Student: A methionine on one helix of this target, a hydrogenase maturation protease from Thermofilaceae, lies right against the minibinder's helix. How does the binder sit around it?

Target: MVFVGIGNPLSGDDGVGFYVARKLIKKGFGEYVVVAGPNPELHIRKIKEKKPDVLILIDAVDMGLKPGCILVAPVPGSEFKPVPISTHSIPLAILVDMLQVKTYLIGIQVEKIEFGAEMSRSVREAGDTITEIITSMLSDRDVA

Starting binder: MEEEEEEEEEEEEEEEVEEDAGKIRIRRIRLRLKSNIRAAVNRMREFLNSDDDDPSFVIIPPGPDGTLTIYRFRFPSQ

Computed backbone of the complex, before any changes:
């Protein structure tokens, strides 16, 4: 499986996917991670080179929940009607079409997106929580 | 071993209909249970290992008491 960190680290809460991906690398799980930043379509070759059986996108979403809620959901291709949950969701369905890999979203509900802002506390805490969940999940595989 | 594995709590589903710029879908949220990180890991593993029919879910990160909440989430039908 491969985790892809999506988002703009210069735009407050929109940077949460980037934040989580960087933490996973720092914790020694870099072989499972692609830091795509704001333009995941530019990293298709890097993602394919890892030959993922499952792709997990980590991104900011806006689905009207409390800030810092973490959605876990499948990502359908563009053949299906997209659900408006991502702050830049159009590329996600296109990514699925281009990669042809079983794809899931870990979406973190934003508080606000603002250029130059720091990531909000609720979103950063959610990023830390999902990082702990992912590292625990990956560590169980390594111990086996 | 004083860790609470799982508290099963079902609450009435809350349904919102919203028609304005930017939000056009009803979300159904079911509050299900209070859990810990291990329960969230197990839920994630189960979801990723299942076929596509397993329902989406939401994790609410831990508050001051150190527990987190996991509940099923269903996107509204088109």

Tutor: That is target M137, which with I133 forms a hydrophobic surface under binder V41 and M44. Alongside, binder F57 and I59 pair through their backbones with target V72 and I70. All structures and outcomes here are computed predictions, not measurements. Each mutant is compared with the parent, the best design so far.

Student: Take R27M, S50Y and Q78D together. Binder R27 has no lasting contact, S50 hydrogen-bonds through the backbone to target K102, and Q78 grazes target K81.

Tutor: Predicted binding is weaker, and the mutant has no reliable placement on the target. No single swap can be blamed, and we keep the starting design.

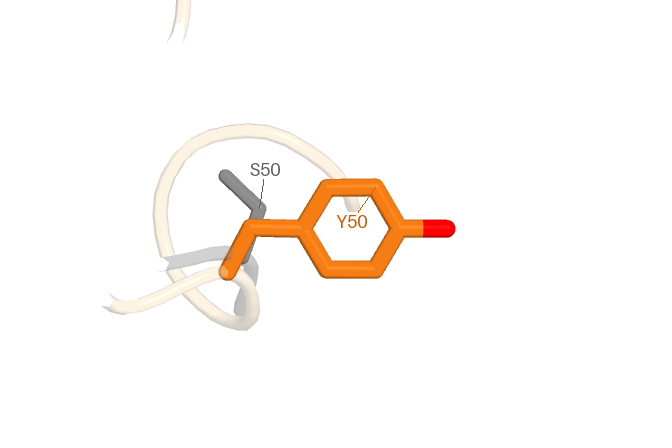
The S50Y swap, with no target residue near enough to draw; close-ups show old side chains in gray, new ones in orange and target residues in blue. Only one of the repeated predictions is pictured each time, with dashes for its possible hydrogen bonds; the description keeps to bonds found in a majority of the models.

Student: What about D20K, V41A and L48F? D20 is off the interface, V41 meets target I133, S136 and M137, and L48 meets target I56, Y104 and M137.

Tutor: This gives stronger predicted binding and becomes the parent. A41 keeps valine's partners, while F48 adds target M1, V72 and I106, and K20 stays clear. The ring may fill the hydrophobic hollow better while alanine lets the helix settle closer, but the swaps share the credit.

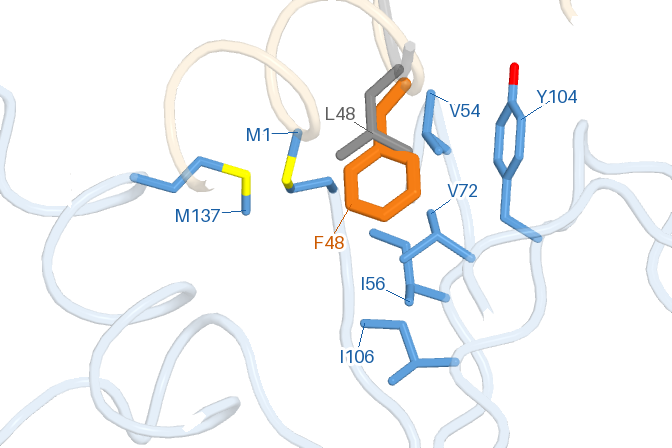
L48F among target M1, V54, I56, V72, Y104, I106 and M137.

Student: And L68R? That loop leucine only brushes target T129 and I133.

Tutor: Binding is predicted to weaken. Arginine grazes only T129, and binder F48 loses target M1. A charge may be unwelcome at the rim of this hydrophobic surface.

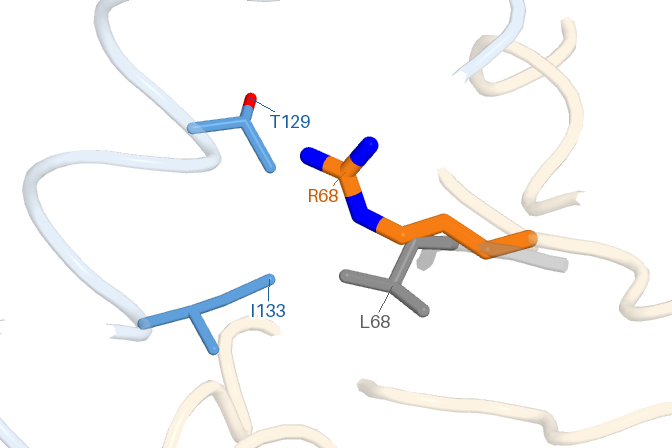
L68R beside target T129 and I133.

Student: How do R45Q and P62L fare? R45 lies against target M137 and hydrogen-bonds to its backbone, and P62 rests on target T129.

Tutor: Together they weaken predicted binding. Q45 still touches M137 but lacks the hydrogen bond, and L62 loses T129. Proline's rigidity may help shape that loop, though either swap could be responsible.

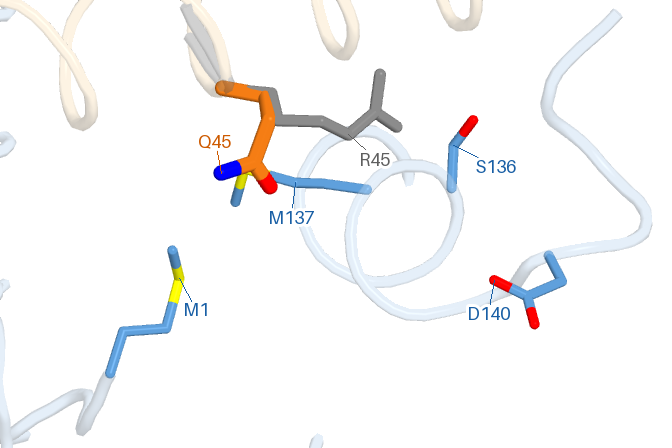
R45Q near target M1, S136, M137 and D140.

Student: Suppose we make A41L, where alanine faces target I133, S136 and M137.

Tutor: Predicted binding is far weaker, with no dependable binding arrangement. Alanine and valine both fit here, so leucine probably reaches too far and holds the helices apart.

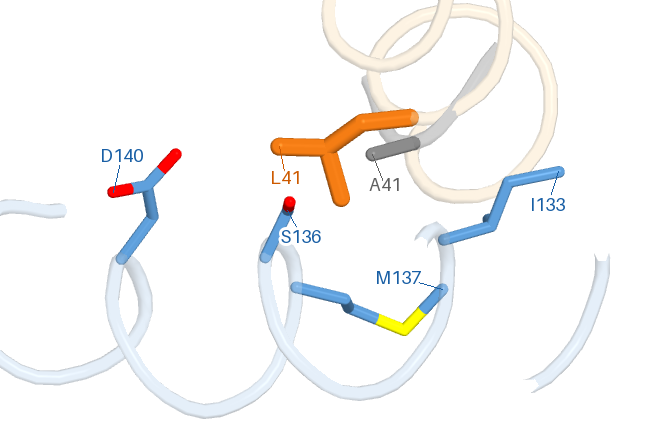
A41L facing target I133, S136, M137 and D140.

Student: What does S50M do? Serine has that backbone hydrogen bond to target K102.

Tutor: The mutant comes out weaker in predicted binding. The bond survives, but binder F47 loses a hydrogen bond to target Y104, and F48 loses target M1. Perhaps a bulky residue disturbs the turn after the helix, which would fit S50Y too.

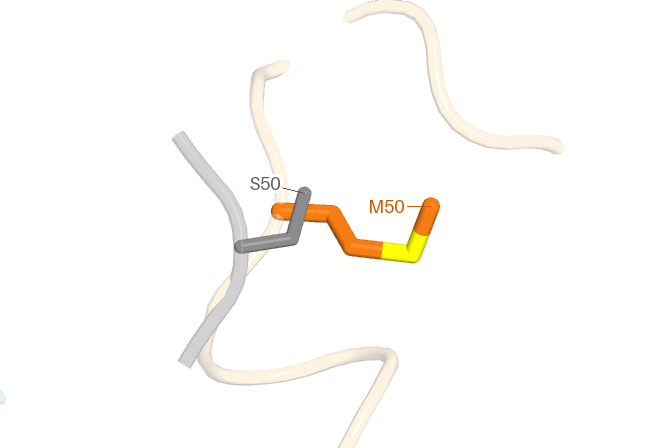
S50M, with no target residue close enough to show.

Student: Consider P61L with L68H. P61 nestles against target G68, A126 and T129, and L68 skims target T129 and I133.

Tutor: Predicted binding is much weaker. The binder shifts, L61 trades proline's partners for target C69, and H68 just grazes T129. Compact proline plausibly suits that corner, but histidine may contribute to the loss.

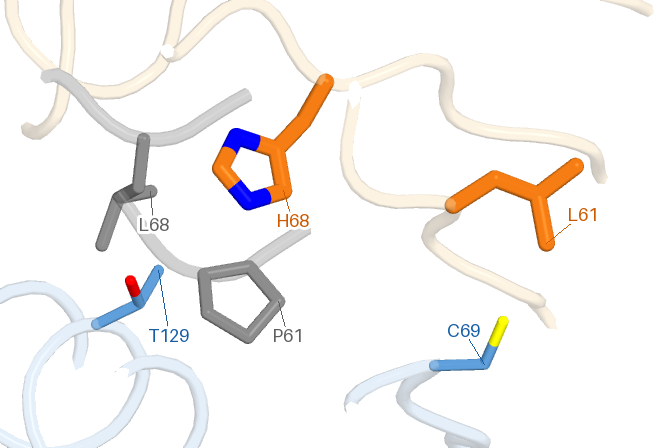
P61L and L68H near target C69 and T129, with the old binder laid onto the new pose.

Student: What about V58I? This strand valine touches target L65, C69, L71 and F80.

Tutor: Predicted binding hardly changes, so the parent stays. I58 retains only L71, but binder I59 and I60 gain contacts with target I70 and C69, which may compensate.

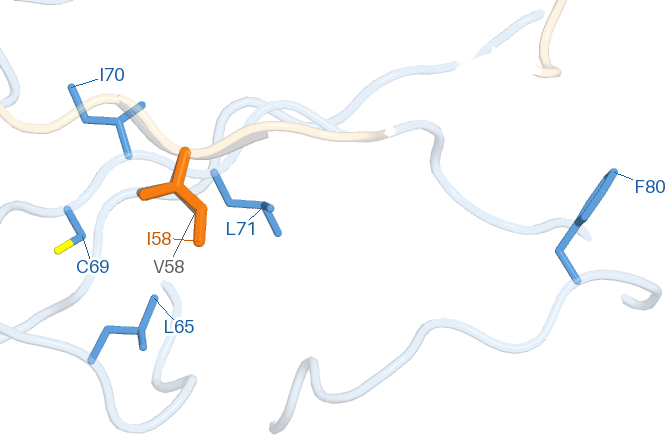
V58I with target L65, C69, I70, L71 and F80.

Student: And V58I combined with D54I and I59T? D54 has no regular partner, while I59 pairs with the backbone of target I70 and leans on target I133.

Tutor: That leaves predicted binding far weaker, and no trustworthy complex emerges. V58I alone is tolerated, so suspicion falls on the others. Threonine would put a polar hydroxyl against hydrophobic I133, a possible cause.

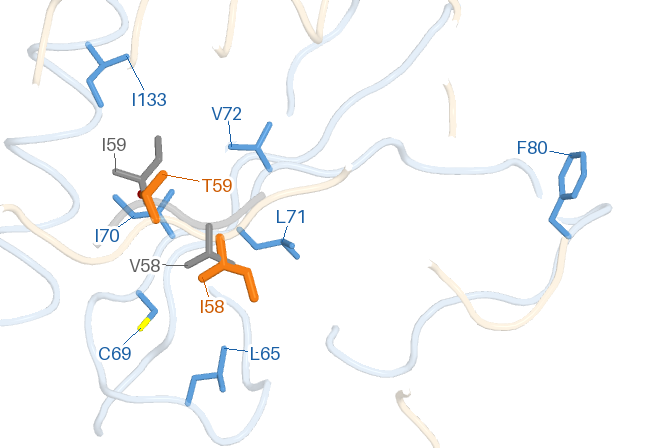
V58I and I59T near target L65, C69, I70, L71, V72, F80 and I133.

Student: How about F73Y, where the binder's phenylalanine touches target F80?

Tutor: Predicted binding is stronger, and this is the new parent. Y73 lies against target M63, L65 and L71, and binder F75 gains target L71, A73 and V83. The hydroxyl has no evident hydrogen bond to the target, so the benefit probably comes from reseating both rings.

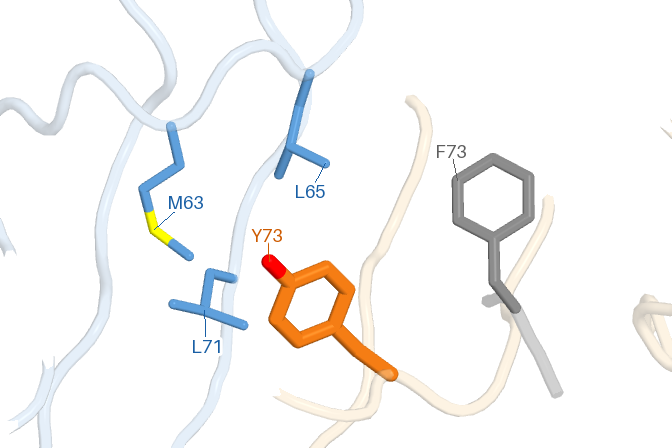
F73Y beside target M63, L65 and L71, with the old binder laid onto the new pose.

Student: Take F57M and V58Y. F57 touches target V72 and pairs with its backbone, while V58 contacts target C69 and L71.

Tutor: Predicted binding is about level, and we keep the parent. The binder shifts so that Y58 pairs with V72, binder I60 pairs with target I70, and M57 meets target L71 and A73. The strand seems to slip by one residue, perhaps offsetting the contacts binder M44 loses.

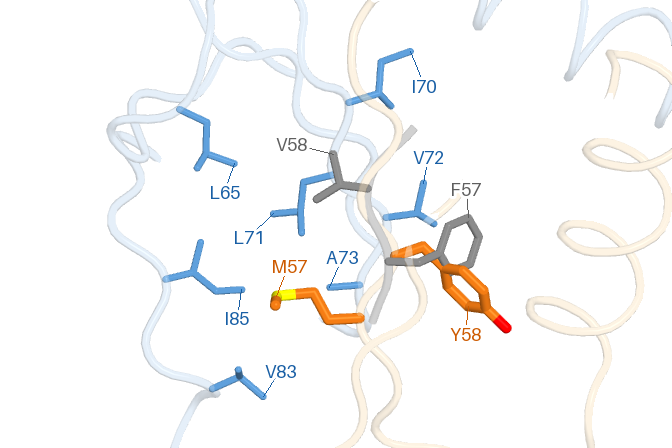
F57M and V58Y along target L65, I70, L71, V72, A73, V83 and I85.

Student: What does D54I do alone? The aspartate makes no persistent target contact.

Tutor: It leaves predicted binding essentially unchanged and isn't kept. Isoleucine finds no partner either. That points toward I59T in the earlier triple mutant, although the parent differs.

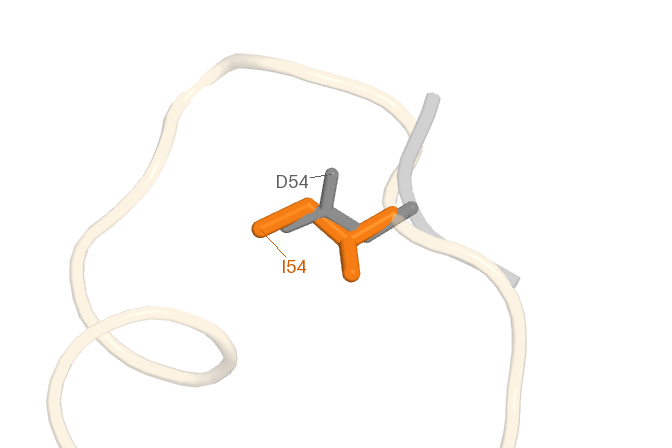
D54I, with no target residue within drawing range.

Student: And F47Y? That ring sits against target V72, A73, P74 and Y104.

Tutor: There is no appreciable change in predicted binding, so F47 stays. Tyrosine keeps V72 and Y104 and lets go of the others, suggesting those are the partners that matter more.

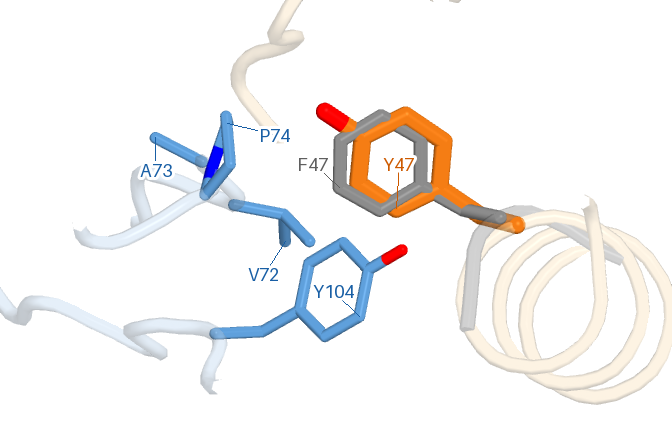
F47Y against target V72, A73, P74 and Y104.

Student: What happens with V58F, Y71V and S77E? V58 meets target C69 and L71, binder Y71 grazes target L65, and S77 is free.

Tutor: Weaker binding is predicted. F58 pairs with target V72, V71 and E77 have no steady partners, and binder Y73 loses target M63, L65 and L71. Dislodging that ring may be the cost, but no swap is isolated.

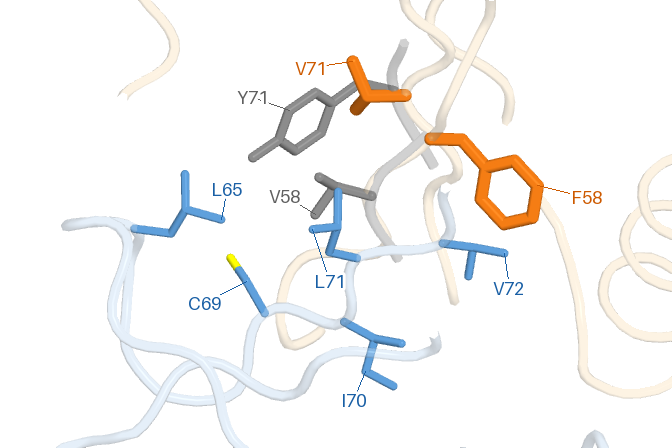
V58F and Y71V near target L65, C69, I70, L71 and V72.

Student: Now F57Y, at the residue that touches and pairs with target V72?

Tutor: Predicted binding holds steady, and the swap isn't adopted. Tyrosine preserves both interactions, as expected when the backbone and ring are unchanged.

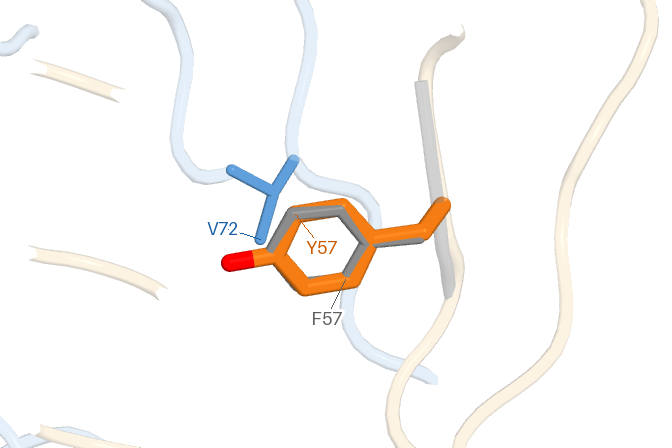
F57Y next to target V72.

Student: What about D51N? The aspartate lightly brushes target K102.

Tutor: Predicted binding stays much the same, as does the parent. Asparagine brushes K102 too, so the charge apparently contributes little.

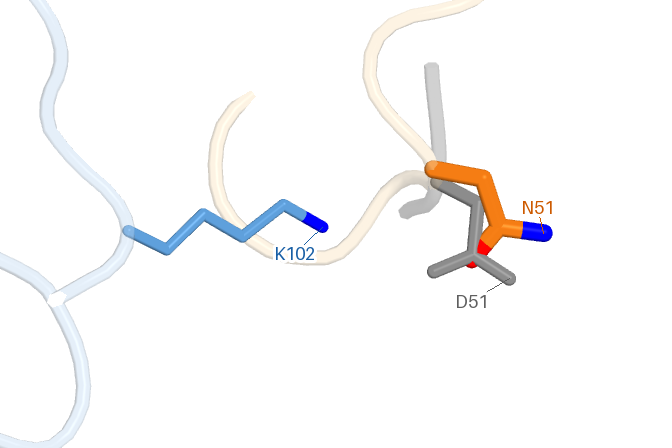
D51N near target K102.

Student: And S56A, where serine rests on target A73?

Tutor: Parent and mutant are alike in predicted binding, so serine remains. Alanine keeps the contact, suggesting the hydroxyl is dispensable.

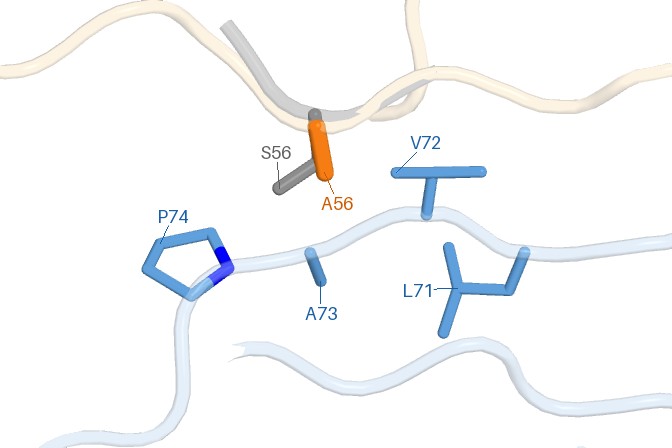
S56A beside target L71, V72, A73 and P74.

Student: Suppose G22K comes with D54I. Neither G22 nor D54 has a lasting target contact.

Tutor: Predicted binding strengthens, and both swaps enter the parent. Neither new residue engages the target, so contacts don't explain it. D54I alone is neutral, which points to G22K or the combination. Replacing glycine may steady the binder's helix.

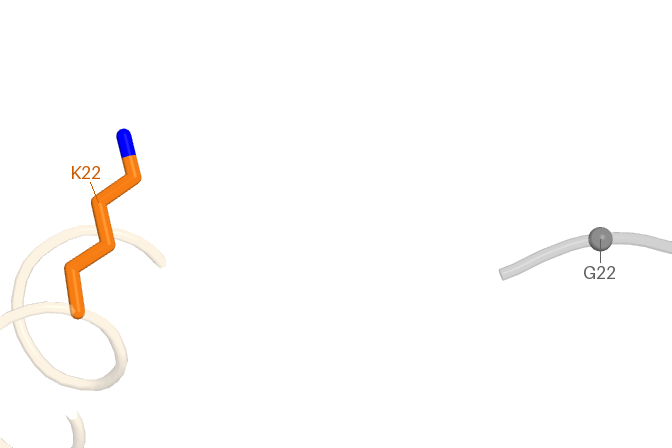
G22K, with the old binder laid onto the new pose and no target residue near enough to draw.

Student: How about E19I, R45T and D51P? E19 is off the interface and D51 skims target K102. R45 touches target M137, hydrogen-bonds to its backbone and forms a salt bridge with target D140.

Tutor: Predicted binding is about the same, and the parent stands. I19 stays clear, P51 skims K102, and T45 only grazes M137. Binder R38 picks up a salt bridge with D140, perhaps compensating. So R45 looks replaceable, which casts more suspicion on P62L in the earlier pair.

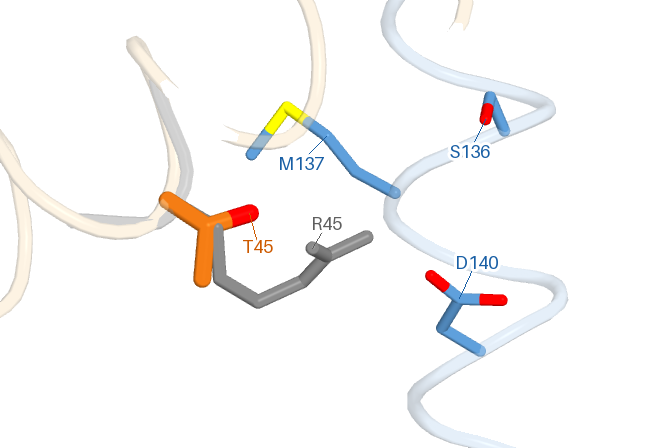
R45T near target S136, M137 and D140.

Student: Which design comes out best overall?

Tutor: The one carrying D20K, G22K, V41A, L48F, D54I and F73Y. Its predicted binding is far stronger than the starting design's, and its interface is modelled with confidence.

Final binder: MEEEEEEEEEEEEEEEVEEKAKKIRIRRIRLRLKSNIRAAANRMREFFNSDDDIPSFVIIPPGPDGTLTIYRYRFPSQ

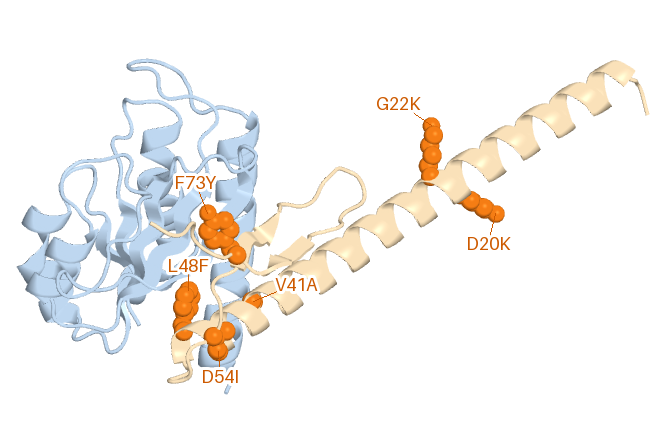
The whole final complex, with the target pale blue, the binder pale orange and side chains that differ from the start as orange spheres.

Student: So what does this target want from a binder?

Tutor: The predictions favor a helix that fits closely against target I133 and M137, with a small side chain at binder position 41 and hydrophobic I37 and M44 around it. Aromatic rings at binder 47 and 48 cover the adjoining surface around target V72 and Y104.

They also favor a strand at binder 57 to 59 that pairs with target V72 and I70. Positions 57 and 58 tolerate some variation, while 59 probably needs to stay hydrophobic. Beyond it, binder P61 and P62 sit by target T129, and Y73 and F75 cover the patch around target L71, with tyrosine preferred to phenylalanine at 73.

On the binder, avoid leucine at 41, bulk at 50 and arginine at 68, and be wary of replacing P61 or P62. The charges at 45 and 51 look negotiable, so the predictions put close hydrophobic fit and backbone pairing first.